# Reshaping a nanobody interface with NADH-quinone oxidoreductase subunit C

The surface this nanobody covers is mostly β-strand, with adjoining loops, on subunit C of NADH-quinone oxidoreductase from Thermoprotei. Leucines, a valine and a tryptophan give it a hydrophobic middle, and a tyrosine, a histidine, an arginine and a lysine lie around them.

Target sequence: MEELGNECSLQPIGPYRYQCIIEKEKIRGLAHRLSAMETTFLLLTATDYPDEKKFELTYVFWNHASKSLIIIKTHVNRDSPQIDTISDLFPGATYSEAEAYDLVGVDFIGNPHIKRGIFAPTDVVEKGIFPLRKDSGV

Starting nanobody, 114 residues: QVQLQESGGGLVQAGGSLRLSCAASGSISSEDPVGWYRQAPGKQREFVAISIDGETFYAGSVKGRFTISRDNAKNTVYLQMNSLEPEDTAVYYCNVGPNGKDYWGQGTQVTVSA

In silico complex, binder last:
């Protein structure tokens, strides 16, 4: 847990749960440190905050040694929603990133599987809609 | 102080299903992490699934096919394994980590034939 060092100051948020909020530019450094630990990527979700013009990305990892969830939150600008991929370090993140792109519209730079229509219905994709945005009308 | 006993392993053909059980000797709270790991011959033990505080998480290779559940009244953890593939062949271990402790069962063999 303390091994996350300068990238992240972990805060306990419940039993077996630790959270850290980082700037999006730190995601690569943090992912490198997590990949060097006994840590498994579990999921990624994106939450739309249109009033604040941001998406919140929540990455959840399981640390096998400490038996704890490590929850990493970061924000991207809704008008320019991009962040570096972690799929090269955590192959399990590949389709989670593709899903967040297809449904919410966050671009994960360097993920080779980023494309529309894997998860979103064809009619929605043809209309240029990201269906899980709060202003999508879907 | 917790003893774990797995059962339900066996031989099954590809596409088949198995349900593993893990009986715990002591109370495990809903907040305690419980999980399943597996080890194939010549490989390191790998994560399969966890249940923690009402939430479940899965390794990408089993997501959508395997389901972890728990019955706290019976102190039992389950792994329902559907659409089994030969690559799922391994010894499956139950794991419980109350208060940061690390308890393991002795494992149950699952063999999936082509």

Residues are numbered sequentially along each chain, with no antibody numbering scheme. Every structure here is computed, and every effect comes from assessing a predicted interface, not from measurement. At each step, substitutions are made in the parent sequence, meaning the best design so far, and the variant is compared with it.

## Step 1: Y58L + D102Q

With Y58L + D102Q in place, the binder is predicted to fall far short of the parent sequence. The binder's Tyr58, in CDR2, only grazes target Leu42, while its Asp102, in CDR3, forms a salt bridge with target Lys67. Glutamine gives up that charge, and leucine removes a ring that may support CDR2. Either could matter, but the variant has no reliable pose to inspect. Neither substitution is kept.

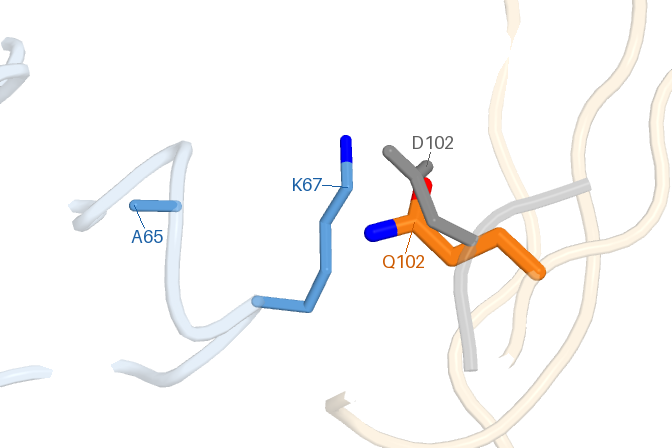
D102Q near target Ala65 and Lys67, with the old side chain in gray, the new one in orange and target residues in blue. Only one of the repeated predictions is pictured each time, with dashes for its possible hydrogen bonds; the discussion ignores those that don't recur across predictions.

## Step 2: G97D

In the G97D mutant, predicted target binding is preserved. Gly97 in the binder's CDR3 brushes target Tyr16, whereas the aspartate packs against target Lys67. Meanwhile, binder Glu31 leaves target Pro15, and binder Asn99 loses its backbone hydrogen bond to Tyr16. Gain and loss may simply cancel, and the parent sequence stays.

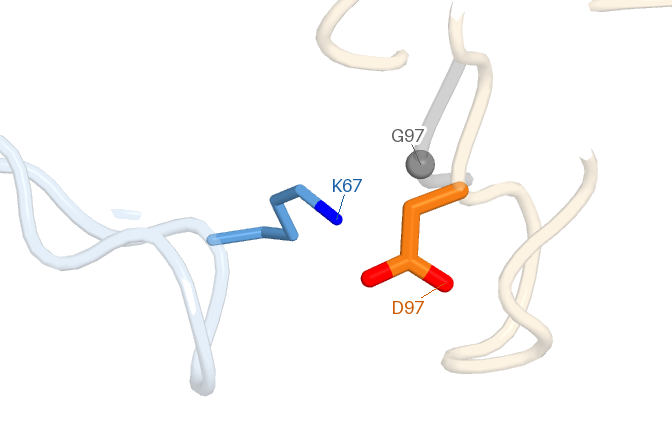
G97D beside target Lys67.

## Step 3: E31P + F57R

Our model estimates that E31P + F57R greatly diminishes binding, and it cannot place the variant with confidence. In the parent, CDR1 Glu31 rests on target Pro15, and CDR2 Phe57 lies across target Leu42, Leu43 and Leu69. Arginine would bring a charge onto those leucines, while proline could constrain CDR1. The two effects cannot be separated, and both substitutions are dropped.

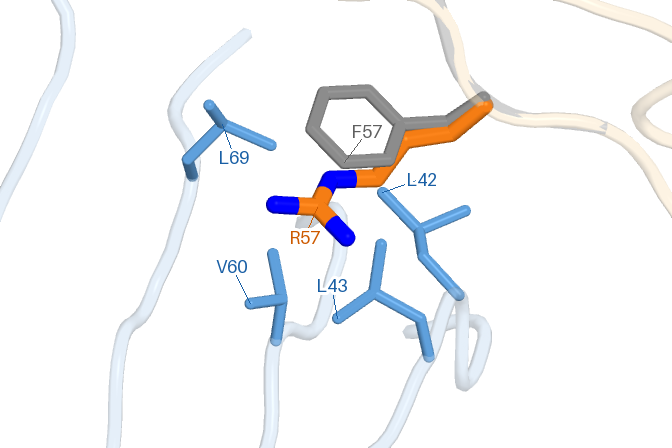
F57R, laid onto the parent's pose, with target Leu42, Leu43, Val60 and Leu69.

## Step 4: I52M + N95Y

With I52M + N95Y, the modelled association with the target seems to deteriorate sharply. Ile52, in the binder's CDR2, packs against target Tyr16, Trp62 and Leu69, with a backbone hydrogen bond to Arg17. Binder Asn95, at the base of CDR3, hydrogen-bonds to target Lys67. A longer methionine or a bulky tyrosine may not fit these sites, although no dependable pose emerges to check this. The parent is unchanged.

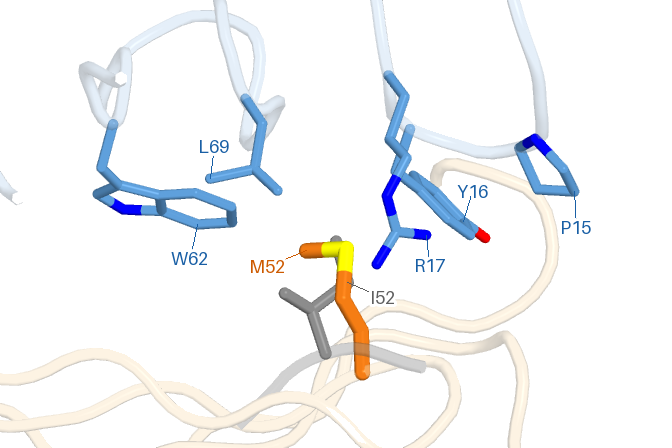
I52M among target Pro15, Tyr16, Arg17, Trp62 and Leu69.

## Step 5: F57V + N95M

For the F57V + N95M variant, predicted binding probably deteriorates a great deal, and its placement is uncertain. Valine is hydrophobic but would cover much less of the target's leucines than binder Phe57 does. Methionine cannot reproduce the hydrogen bond from binder Asn95 to target Lys67. Either loss could be responsible, and neither change goes forward.

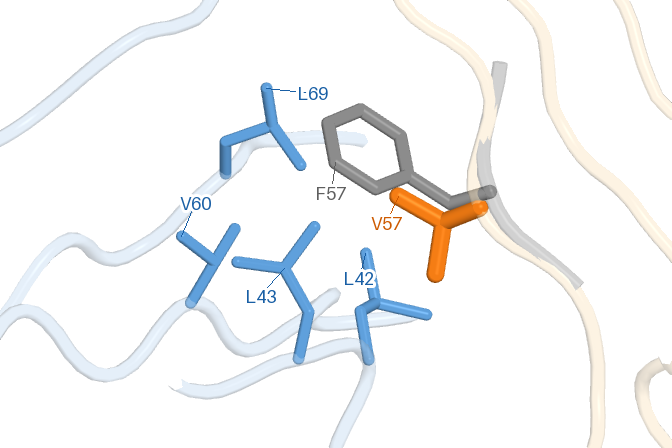
F57V, superimposed on the parent's pose, with target Leu42, Leu43, Val60 and Leu69.

## Step 6: P33M + F57S + Y58F

Swapped into the parent sequence, P33M + F57S + Y58F is expected to impair binding severely, with no trustworthy pose. The binder's CDR1 Pro33 sits against target Tyr16 and Trp62, and methionine would replace its compact ring with a flexible chain. Serine would leave the leucines under binder Phe57 largely uncovered, while Y58F removes only a hydroxyl at the margin. All three are discarded. Every variant lacking the ring at binder position 57 has fared badly, though always with other substitutions present.

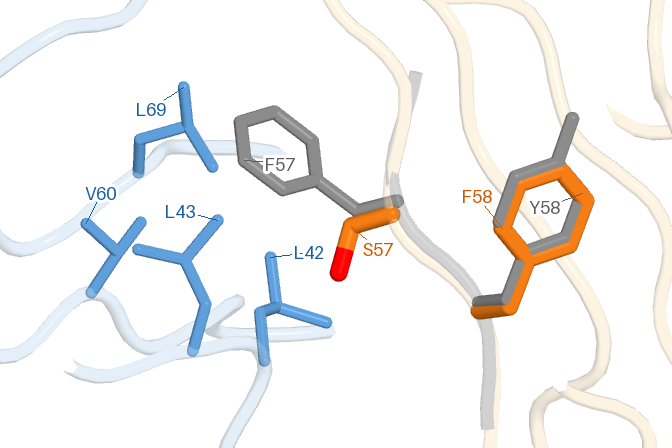
F57S and Y58F, placed on the parent's pose, with target Leu42, Leu43, Val60 and Leu69.

## Step 7: E31D + P98N

With E31D + P98N, the binder underperforms the parent sequence in the prediction, and its pose is unresolved. Aspartate shortens the binder side chain that rests on target Pro15. The binder's CDR3 Pro98 hardly reaches target Tyr16, so asparagine might act through loop shape instead. These peripheral contacts do not really explain the decline, and the parent is retained.

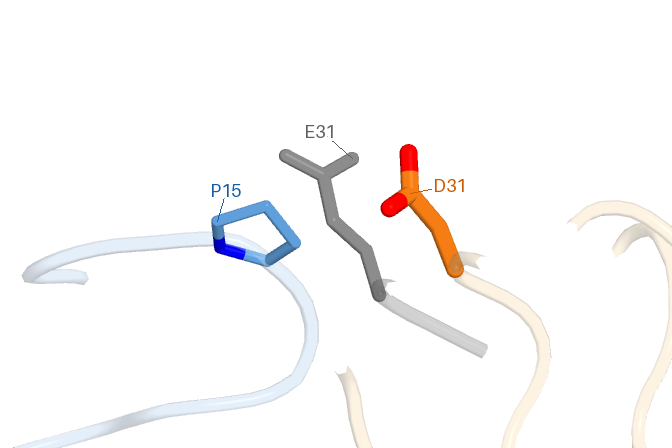
E31D next to target Pro15.

## Step 8: I50F + G97D

In the I50F + G97D mutant, computed target binding is enhanced. Ile50, in the binder's CDR2, packs against target Trp62, and phenylalanine extends that contact to Leu42. Binder Asp97 now both packs against target Lys67 and forms a salt bridge with it. The gain comes despite binder Glu31 leaving target Pro15, and the loss of hydrogen bonds from binder Asp32 to target Tyr16 and from binder Tyr37 to target Trp62.

Since G97D alone was neutral, the likely driver is the phenylalanine's broader hydrophobic coverage, perhaps in cooperation with the aspartate. This variant becomes the parent sequence.

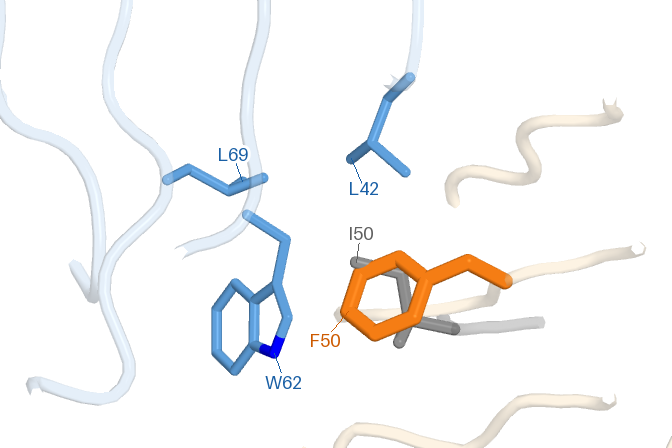
I50F with target Leu42, Trp62 and Leu69.

## Step 9: F50W + D97G

Our model estimates that F50W + D97G weakens binding drastically, leaving no convincing pose. Tryptophan may be too large for the space binder Phe50 fills against target Leu42 and Trp62. Restoring glycine at binder position 97 also removes its salt bridge to target Lys67, so size cannot take all the blame. Phe50 and Asp97 stay.

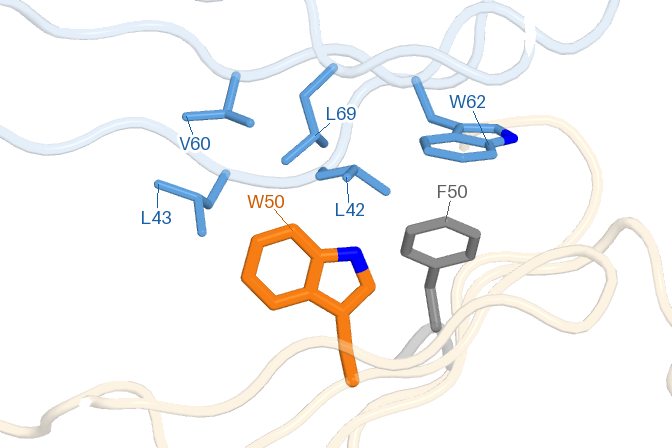
F50W with target Leu42, Leu43, Val60, Trp62 and Leu69.

## Step 10: F57Y + P98T + K101V

With F57Y + P98T + K101V, the predicted association seems to improve. In this parent, binder Phe57 packs against target Leu42 and Leu43. Tyrosine keeps both contacts and also reaches Val60, preserving the flat ring that appears to suit this patch. Binder positions 98 and 101, in CDR3, make no lasting target contact before or after. Tyr57 offers the most visible explanation, but an indirect contribution from CDR3 remains possible. All three substitutions are carried forward.

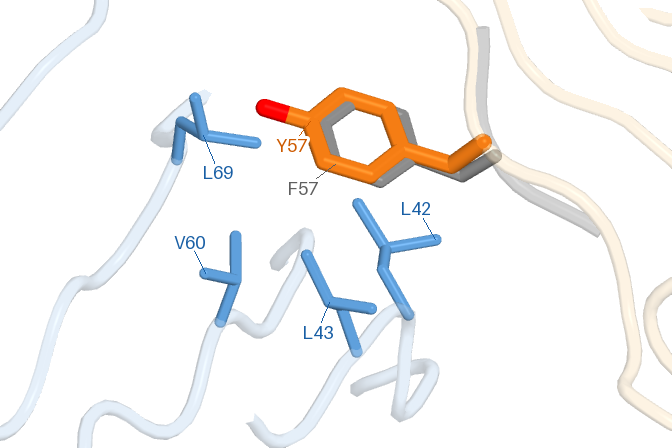
F57Y against target Leu42, Leu43, Val60 and Leu69.

## Step 11: F50I

For the F50I variant, modelled binding probably deteriorates substantially. Isoleucine at binder position 50 still touches target Leu42 and Trp62, so the identity of its partners does not explain the drop. Presumably the flat phenyl ring fills this space better than a smaller, branched side chain. This lone reversion isolates the predicted value of Phe50, which is retained.

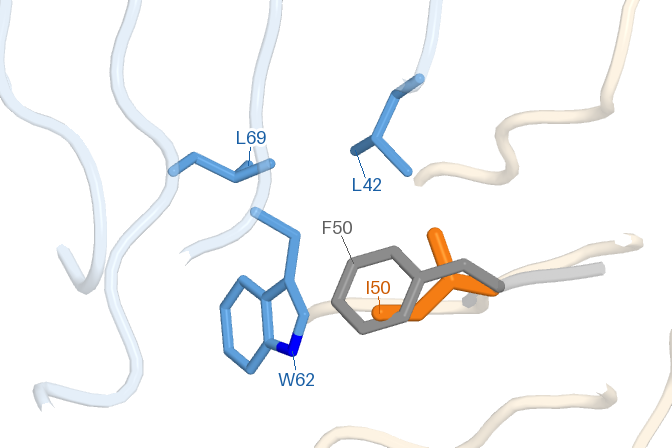
F50I with target Leu42, Trp62 and Leu69.

## Step 12: I52V

Introduced into the parent sequence, I52V is predicted to boost binding. Binder Ile52 here packs against target Tyr16 and Trp62, whereas valine, one carbon smaller, packs against Tyr16 and Leu69. Its neighbors gain too: binder Asp53 settles against Tyr16 and makes a backbone hydrogen bond to target Arg17, and binder Tyr57 picks up Leu69. The salt bridge from binder Asp102 to target Lys67 is lost.

I read this as a shorter side chain letting CDR2 seat more snugly, which also fits the poor showing of the variant with methionine here. Val52 joins the parent.

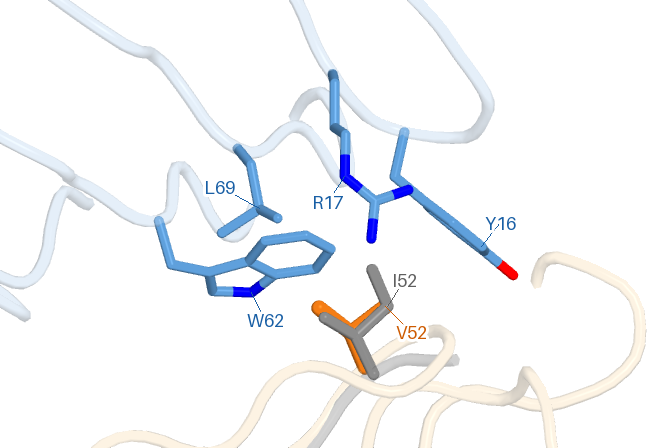
I52V among target Tyr16, Arg17, Trp62 and Leu69.

## Step 13: N99R

With N99R in place, the binder is computed to roughly match the parent sequence. Neither asparagine nor arginine at this CDR3 position holds a contact with the target. Binder Asp102 regains its salt bridge to target Lys67 without evident benefit, suggesting that this pairing is dispensable when binder Asp97 is present. Asn99 is kept.

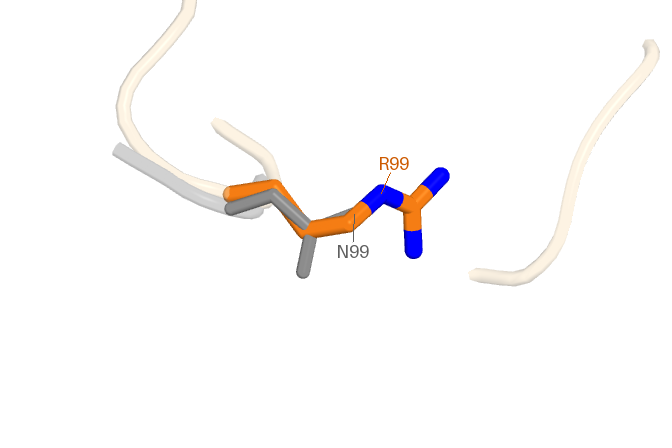
N99R, with no target residue near enough to be drawn.

## Step 14: V34M

In the V34M mutant, predicted target binding is greatly diminished, and no credible pose is found. Val34, in the binder's CDR1, has no persistent target contact, so the interface offers no direct explanation. This position usually points into a nanobody's core, where a longer side chain might displace neighboring Pro33 or the adjacent loops. The substitution is dropped.

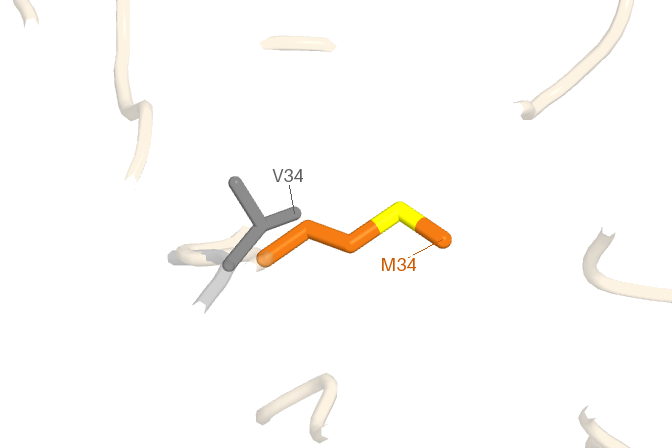
V34M, laid onto the parent's pose, with no target residue within drawing range.

## Step 15: E31D + Y58M

Our model estimates that E31D + Y58M leaves binding about the same. Either acid at binder position 31 just skims target Tyr16, and methionine at binder position 58 touches target Leu42 as lightly as tyrosine does. Binder Asp53 gains packing against target Pro15, while binder Tyr37 loses its packing against target His64. Both substituted positions look marginal in this background, and the parent stands.

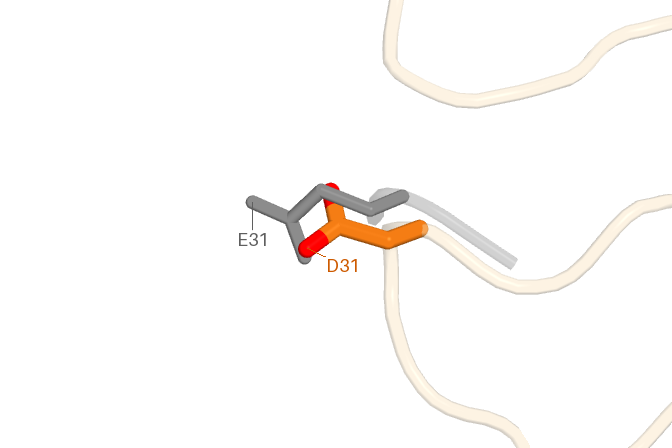
E31D, with no target residue close enough to show.

## The resulting design

The best design is the one from step 12, carrying I50F + I52V + F57Y + G97D + P98T + K101V. It is predicted to bind far better than the starting nanobody, although the modelled interface is only moderately confident.

Final sequence: QVQLQESGGGLVQAGGSLRLSCAASGSISSEDPVGWYRQAPGKQREFVAFSVDGETYYAGSVKGRFTISRDNAKNTVYLQMNSLEPEDTAVYYCNVDTNGVDYWGQGTQVTVSA

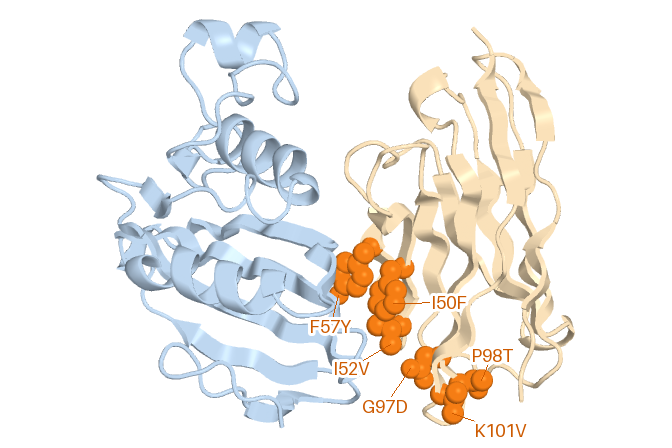
The whole final complex, with the target in pale blue, the binder in pale orange and side chains that differ from the start as orange spheres.

## What this target wants from a binder

The predictions favor close hydrophobic packing from CDR2. The clearest preferences are phenylalanine at binder position 50, against target Leu42 and Trp62, and a compact valine at 52, against target Tyr16 and Leu69. An aromatic ring also seems favored at 57, where tyrosine spans target Leu42, Leu43, Val60 and Leu69.

Several unchanged binder residues complete the modelled interface. Pro33 rests on target Tyr16 and Trp62, framework Phe47 covers target Thr40 and Leu42, and framework Tyr37 packs against and hydrogen-bonds to target His64. Acidic side chains suit the rim, with binder Asp53 and Glu55 pairing with target Arg17 and binder Asp97 with target Lys67, although an added salt bridge does not guarantee a gain.

The predictions argue directly against isoleucine at binder position 50 and methionine at 34. More tentatively, because these changes came in combinations, they disfavor tryptophan at 50, methionine at 33 or 52, small or charged residues at 57, and bulky replacements for Asn95. Binder positions 31, 58 and 99 accept some changes, with no predicted benefit.